The target was an HSP20-like chaperone from a chytrid fungus (Chytridiomycota incertae sedis), possibly one domain of the full protein. Its binding site combined a few strand residues with a stretch of aromatic and basic side chains leading into an acidic tail.

Target sequence: MLAPTVLWAQRTNEIFITIDLMDIENPTVNLTAEKLYFQGRSLGKDYEVELKFFNKIDPEASKQSITPRNAFFILIKEEKEKEYWPRLLEAKGKLHYLKTDFGRWKDEDDDDDVPNPMEGLDFSQVS

The binder was a 122-residue nanobody, numbered sequentially rather than by an antibody convention, with recognition loops CDR1, CDR2 and CDR3.

Starting design: QVQLVETGGGLVQAGGSLRLSCAASGNKFRIHAMGWYRQAPGKQRELVAAITRRGLIEYADSVQGRFTISRDNAKNAVYLQMNSLTPEDTAVYFCNAIAFTPYNEYGGIEYWGQGTQVTVSS

In silico complex, binder last:
Amino acid sequence: MLAPTVLWAQRTNEIFITIDLMDIENPTVNLTAEKLYFQGRSLGKDYEVELKFFNKIDPEASKQSITPRNAFFILIKEEKEKEYWPRLLEAKGKLHYLKTDFGRWKDEDDDDDVPNPMEGLDFSQVS
Amino acid sequence: QVQLVETGGGLVQAGGSLRLSCAASGNKFRIHAMGWYRQAPGKQRELVAAITRRGLIEYADSVQGRFTISRDNAKNAVYLQMNSLTPEDTAVYFCNAIAFTPYNEYGGIEYWGQGTQVTVSS
């Protein structure tokens, strides 16, 4: 099985994860306080990834959405109002499939007041 | 209205260097991440490099060690120094900028430049 491209970003209290696969078929998702496991088929290929987190999340408060574009996860950090995680995963080291989601990334000192994000909110363009 | 203006593209021989520049103007909200994407004919647009205001940087594997991204936060400008160019680097390079609004916490609004052609001859 192949590893999918995984994009991630964080806020003070949330982690955003995107599994960058289109038209996911037969998905298996296992989310615990310690990890996200994903398996699925996309465009004729089988994919699998296990993300063992640096710290704990609250799976019951977390949300997921699988659409034709991707699988998207909003993970709620178990500990609130703490320093950013130094990395997404428990294990140190670079993984070729794990990339920063610069479209969602806020630097730690830019993350002011954060109402809980609402799943499915539109991105409006200002022009 | 936000505008991104790219400069620095052109034709260069393999092994050569180019420096791309892009500045944002007209933004109402702070520009957070800035970066460069490229698209070769028949291929999908791909990230080349991106940088946040605090200096979090990421490069595509194919350009690591050859390209250097930097930014000037006061000017809302981002730069890409491209060294040791090969024909595989030939593409239209697009400047990208992300800004957040108070109305959307999930992700920012993406702004794109019109692109600048980089052609590397063998």
């Amino acid at each position: 099985m192949l590893a999918p491209t995984v994009l991630w970003a964080q806020r003070t209290n949330e982690i955003f994860i995107t599994i960058d696969l289109m038209d996911i078929e037969n998905p298996t998702v296992n989310l615990t306080a310690e990890k996200l496991y994903f398996q699925g088929r996309s465009l004729g290929k089988d994919y699998e990834v296990e993300l063992k987190f640096f710290n704990k999340i609250d799976p019951e408060a977390s949300k997921q959405s699988i659409t034709p574009r991707n699988a998207f996860f909003i993970l709620i950090k178990e500990e609130k109002e703490k320093e950013y995680w130094p990395r997404l995963l428990e294990a140190k080291g670079k993984l070729h499939y794990l990339k920063t989601d610069f479209g969602r990334w806020k630097d730690e000192d830019d993350d002011d007041d954060v109402p809980n994000p609402m799943e499915g909110l539109d991105f409006s363009q200002v022009s | 209205q936000v505008q991104l203006v790219e400069t620095g593209g052109g034709l260069v021989q393999a092994g050569g260097s180019l420096r791309l520049s892009c500045a944002a103007s007209g933004n109402k909200f702070r520009i957070h991440a800035m970066g460069w994407y490229r698209q070769a004919p028949g291929k999908q647009r791909e990230l080349v490099a991106a940088i946040t205001r605090r200096g979090l940087i990421e490069y595509a594997d194919s350009v690591q060690g050859r390209f250097t991204i930097s930014r000037d936060n006061a000017k809302n400008a981002v730069y890409l120094q491209m060294n040791s160019l090969t024909p595989e680097d030939t593409a239209v390079y697009f400047c990208n900028a992300i800004a957040f609004t108070p109305y959307n916490e999930y992700g920012g609004i993406e702004y794109w430049g019109q692109g600048t052609q980089v052609t590397v001859s063998s």

All structures and binding outcomes here were computed, and none was tested by experiment. Each step made substitutions in the best design so far and was compared with it.

## Step 1: CDR2 and CDR3

Predicted affinity for T52S + P102R improved. Ser52 kept threonine's hydrogen bond to the target's Asp107 but lost its packing on Phe102. The binder's Arg102 formed a salt bridge with the target's Asp113, where proline had made no steady contact, and the pose shifted. The added charge plausibly suited the acidic tail, and both substitutions were carried forward.

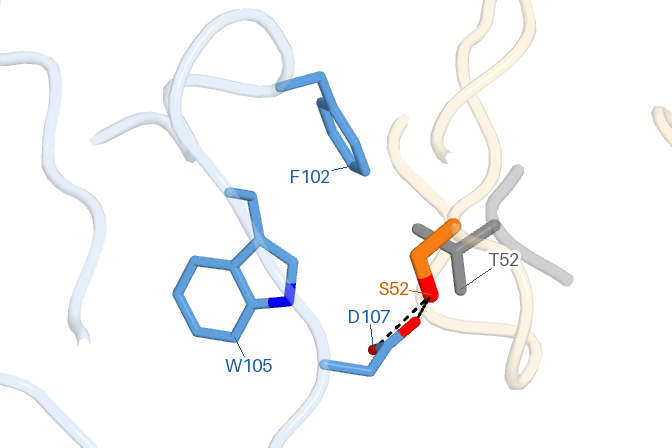
T52S beside Phe102, Trp105 and Asp107, with the old side chain gray, the new one orange and target residues blue. Dashes in these pictures mark polar contacts in a single prediction; only those that persist from model to model count as bonds in the text.

## Step 2: All three loops

For N27H + K28I + E58S + Y106W, predicted affinity fell sharply. Trp106 preserved tyrosine's contacts, but Ser58 lost glutamate's hydrogen bonds to the target's Thr100, perhaps being too short to reach. Positions 27 and 28 also let go of the target's Asn116 as the pose shifted. The variant was dropped.

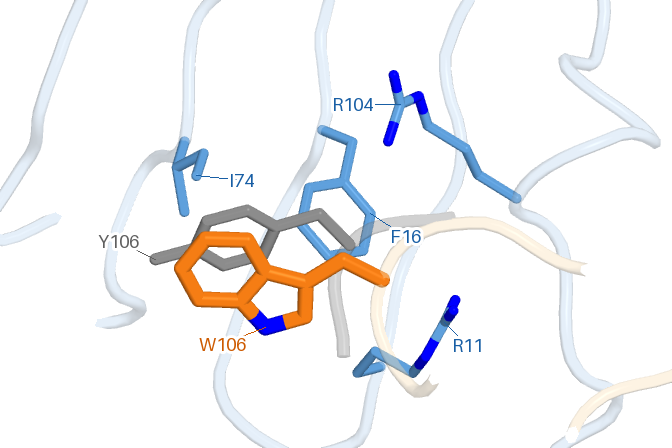
Y106W with the target's Arg11, Phe16, Ile74 and Arg104.

## Step 3: CDR1 and CDR3

G26P + F100K sent predicted binding far down, and no reliable pose emerged. The binder's Gly26 had made no steady contact, whereas its Phe100 had rested against the target's Arg104, Trp105 and Lys106. Lysine there would exchange a flat ring for a positive charge among like charges, though proline might also have distorted CDR1.

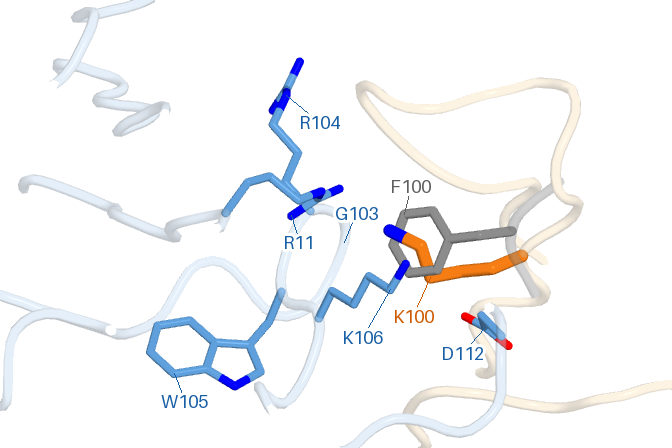
F100K with the target's Arg104, Trp105 and Lys106.

## Step 4: All three loops

Modelled affinity after H32K + I51K + I57W + G107Y was greatly reduced. Lys32 traded a hydrogen bond to the target's Asp110 for a salt bridge with Asp113, while Trp57 and Tyr107 reached the target's Lys94 and Arg104, respectively. These contacts did not explain the loss. Position 51 usually faces a nanobody's core, where lysine would be unwelcome.

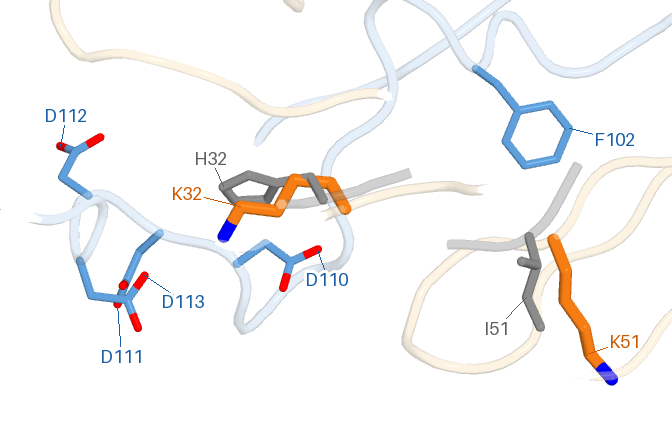
H32K and I51K with the target's Phe102 and Asp110 to Asp113.

## Step 5: CDR2 and CDR3

The I51F + S52I + Y106F + G108S variant was expected to bind far less tightly, and its placement was uncertain. Isoleucine could not supply Ser52's side-chain hydrogen bond to the target's Asp107. The binder's Gly108 had bonded backbone to backbone with the target's Gly103, a close approach that serine might have crowded.

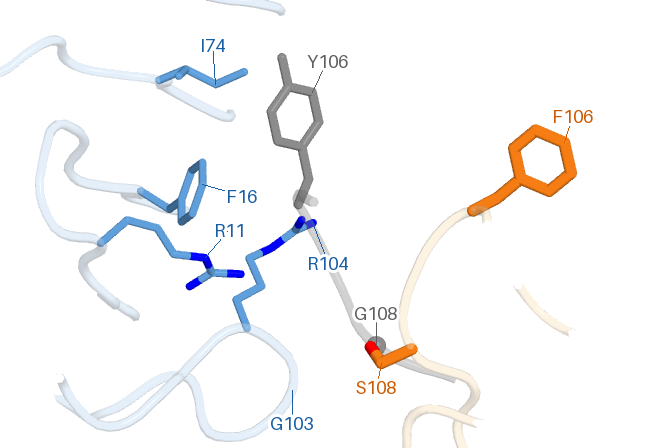
Y106F and G108S laid onto the earlier pose, near the target's Phe16, Ile74, Gly103 and Arg104.

## Step 6: All three loops

Predicted affinity for F29K + I51A + E105Y + Y106D was severely compromised. The binder's Asp106 lost tyrosine's packing on the target's Phe16 and Ile74 and its bond to Arg104. Tyr105 reached the target's Glu14 and Phe16 but gave up a bond to Arg11, and Lys29 lost phenylalanine's contact with Asp113. Relocating an aromatic ring apparently did not offset these losses.

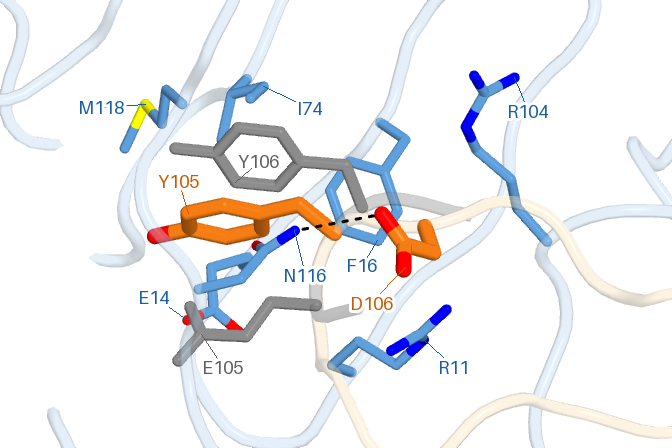
E105Y and Y106D with the target's Arg11, Glu14, Phe16 and Ile74.

## Step 7: All three loops

For F29R + H32K + R54H + E105Q, computed affinity fell steeply, with no dependable pose. The binder's Phe29, His32 and Arg54 had touched the target's Asp113, Asp110 and Asp109, respectively, and its Glu105 had bonded to Arg11. Extra positive charge near the acidic tail was evidently not enough, but no single cause could be identified.

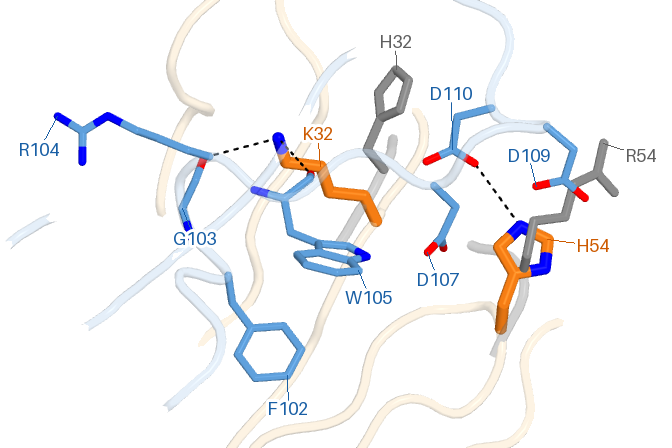
H32K and R54H with the target's Asp107, Asp109 and Asp110.

## Step 8: All three loops

F29P + S52T + R54G + R102P brought predicted binding down. This reversed step 1, restoring Thr52's packing on the target's Phe102 but removing the binder's Arg102 salt bridge to Asp113. Pro29 also lost contact with that aspartate, and Gly54 kept only a backbone bond to the target's Asp107. A weaker hold on the tail was a plausible cause.

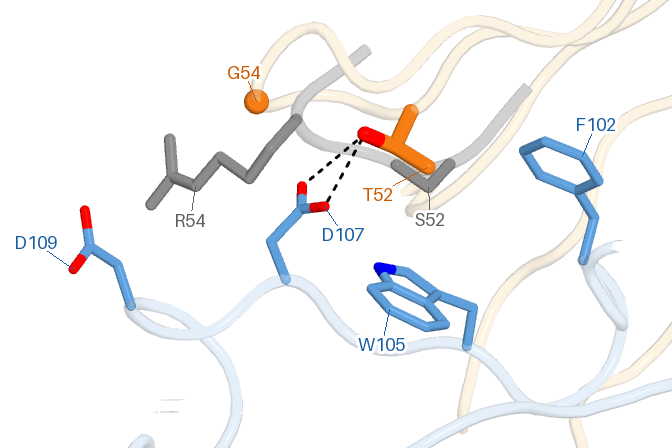
S52T and R54G with the target's Phe102, Trp105, Asp107 and Asp109.

## Step 9: CDR2

Predicted affinity after S52G + L56I was much reduced, and the binder found no convincing position. Glycine removed the hydroxyl that had bonded to the target's Asp107. Leu56 had lain against the target's Phe102 and Trp105, and isoleucine, which branches nearer the backbone, may have fitted those rings poorly.

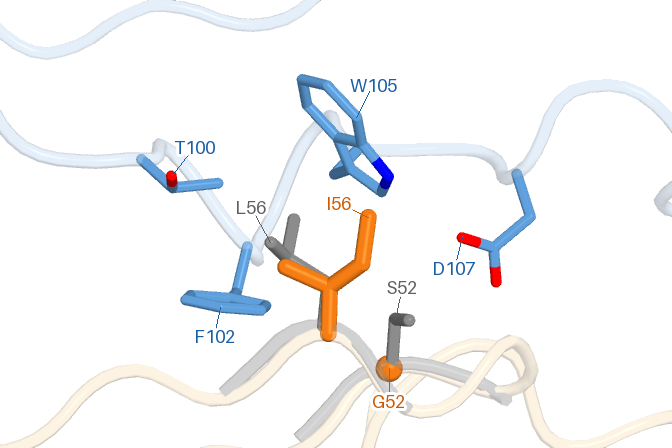
S52G and L56I laid onto the earlier pose, near the target's Phe102, Trp105 and Asp107.

## Step 10: CDR1

The R30K variant was predicted to bind more tightly. Arg30 had made a backbone bond with the target's Val114, whereas Lys30, in a shifted pose, formed salt bridges with Asp110 and Asp113. Since the charge was unchanged, its placement probably mattered. R30K was carried forward.

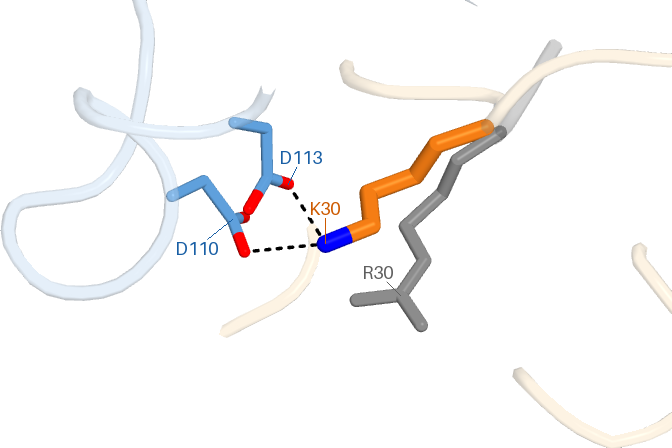
R30K with the target's Asp110 and Asp113, the old binder laid onto the new pose.

## Step 11: CDR2

Predicted affinity for R54K was essentially unaltered. Lysine reproduced arginine's backbone bond to the target's Asp107, its packing and its salt bridge with Asp109. The best design so far kept arginine.

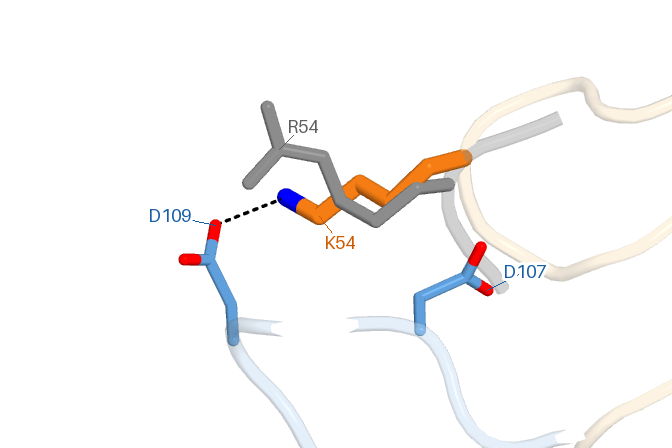
R54K with the target's Asp107 and Asp109.

## Step 12: CDR2

For R54G, modelled affinity stayed about level. Glycine lost the packing and the salt bridge with the target's Asp109, yet retained the backbone bond to Asp107. The side chain therefore seemed dispensable, and R54G was an unlikely cause of the decline in step 8. Arg54 remained.

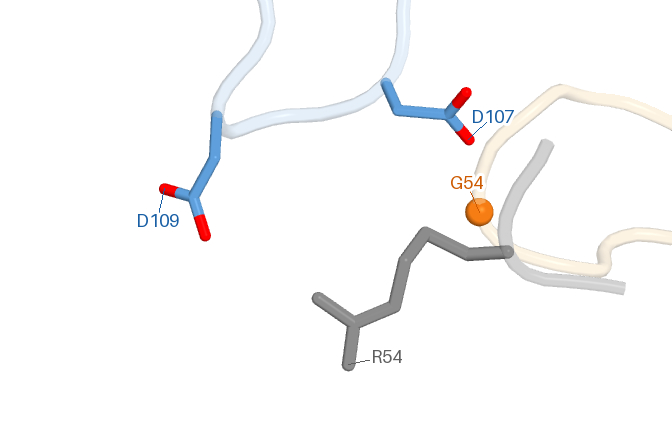
R54G with the target's Asp107 and Asp109.

## Step 13: CDR2

S52Q drove predicted binding far down and left no trustworthy pose. Glutamine can donate hydrogen bonds, but it was probably too long to replace serine against the target's Asp107. This lone substitution showed how sensitive position 52 was.

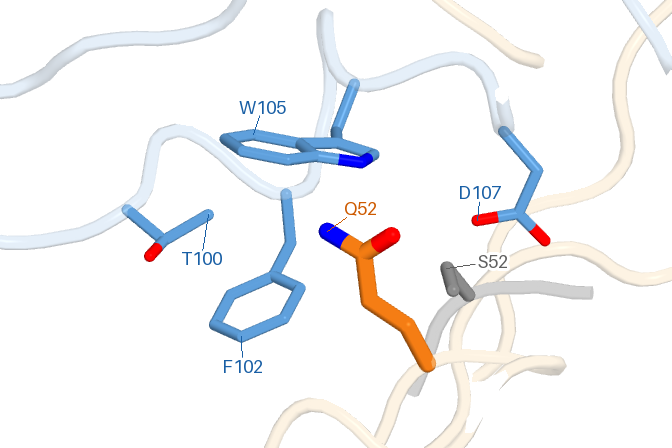
S52Q with the target's Phe102, Trp105 and Asp107.

## Step 14: CDR2 and CDR3

Computed affinity after E58R + N104W was sharply reduced. The binder's position 104 made no steady contact before or after. Arg58 kept a bond to the backbone of the target's Thr100, but lost glutamate's bond to its side chain and brought positive charge beside Lys99. That made E58R the likelier cause.

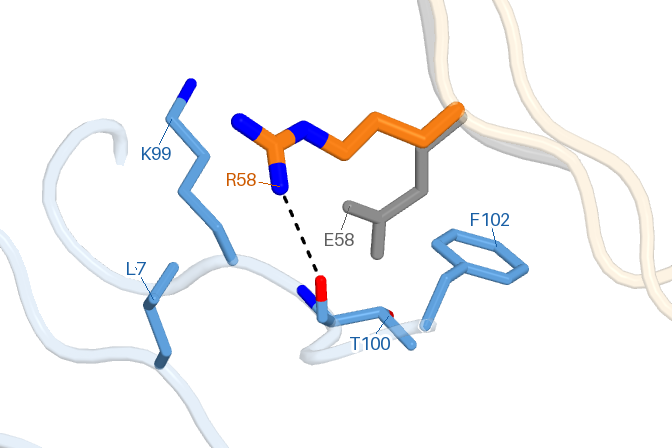
E58R with the target's Lys99, Thr100 and Phe102.

## Step 15: CDR1 and CDR3

The K28Q + Y106D variant was expected to bind less tightly. Position 28 had no steady contact in either form. The binder's Asp106 kept a backbone bond to the target's Arg11 but lost the one to Arg104, along with the packing on Phe16 and Ile74. As in step 6, a small charged group seemed ill-suited to this hydrophobic patch.

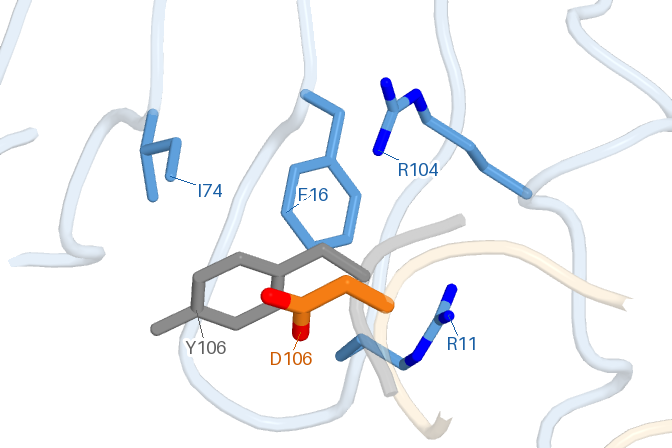
Y106D with the target's Arg11, Phe16, Ile74 and Arg104.

## Step 16: CDR1

Predicted affinity for F29H was compromised. Phe29 had rested against the target's Glu119, while histidine made no lasting contact. The larger, less polar ring appeared to hold the tail better, consistent with the contact lost by lysine and proline here.

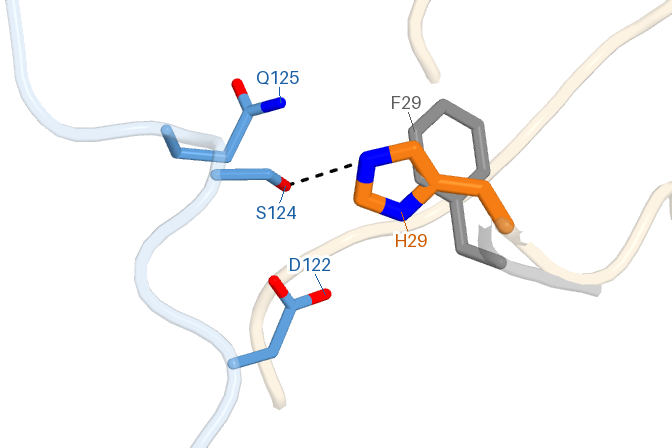
F29H with the target's Asp122, Ser124 and Gln125, the old binder laid onto the new pose.

## Step 17: CDR3

For I98V + A99V + G107E + E110Q, predicted affinity rose. Val98 preserved the packing on the target's Gly103, Val99 stayed out of contact, and Gln110 only grazed that glycine. The binder's Glu107 gained packing and a salt bridge with the target's Arg104. This was the likeliest benefit, although it was never isolated. All four substitutions were carried forward.

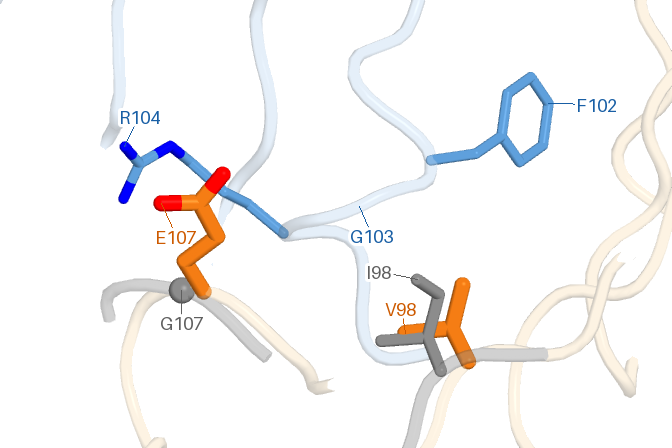
I98V and G107E with the target's Phe102, Gly103 and Arg104.

## Step 18: CDR2 and CDR3

S52L + V98T + T101V + E107D pushed predicted binding far down. The binder's Asp107 kept the salt bridge with the target's Arg104 but not the packing, while positions 98 and 101 changed little. Leu52 gained packing on the target's Phe102 and Trp105 but lost the hydrogen bond to the target's Asp107. Leu56 also came away from Trp105, suggesting crowding.

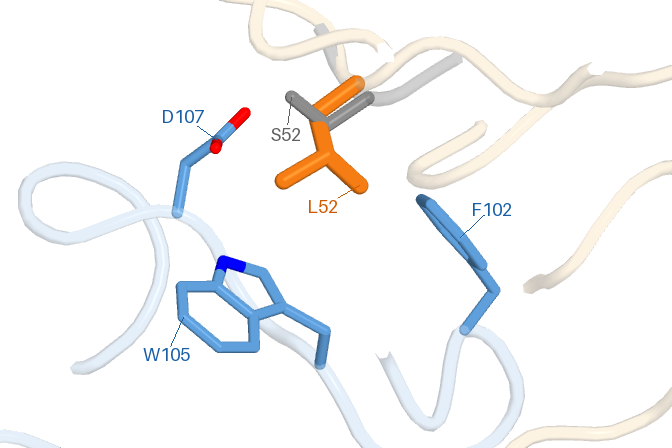
S52L with the target's Phe102, Trp105 and Asp107.

## What the target wanted

The best design overall came from step 17 and carried R30K + T52S + I98V + A99V + P102R + G107E + E110Q. It was predicted to bind far better than the start, with a confidently modelled interface.

Final design: QVQLVETGGGLVQAGGSLRLSCAASGNKFKIHAMGWYRQAPGKQRELVAAISRRGLIEYADSVQGRFTISRDNAKNAVYLQMNSLTPEDTAVYFCNAVVFTRYNEYEGIQYWGQGTQVTVSS

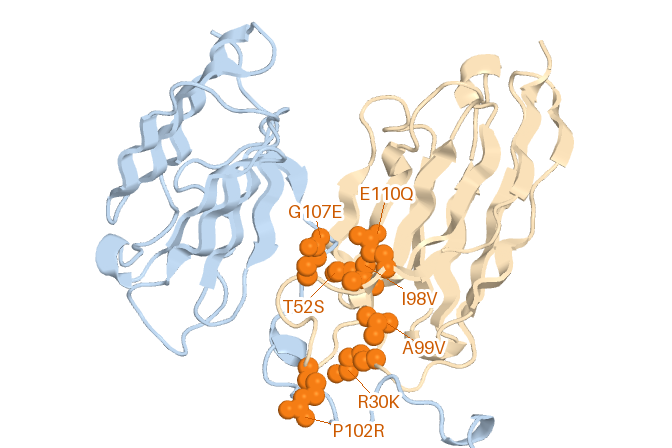
The final complex, with the target pale blue, the binder pale orange and side chains differing from the start as orange spheres.

The predictions favored a binder built around the target's stretch from Phe102 to Asp107. In CDR2, that meant a small hydroxyl side chain at 52 for the target's Asp107, leucine at 56 against Phe102 and Trp105, and glutamate at 58 for Thr100. Position 54 seemed to need mainly its backbone.

In CDR3, they favored aromatic rings at 100, against the target's Arg104 to Lys106, and at 106, against Phe16 and Ile74. Glutamate at 107 complemented the target's Arg104, and glycine at 108 met its Gly103. The tail was best held by the binder's Phe29 and by Lys30 pairing with Asp110 and Asp113.

The predictions argued against bulk or loss of the hydroxyl at 52, positive charge at 58 or 100, and polar replacements for the rings at 29 and 106. Only the preferences at 29, 30, 52 and 54 had support from single substitutions; the rest were inferred from combinations.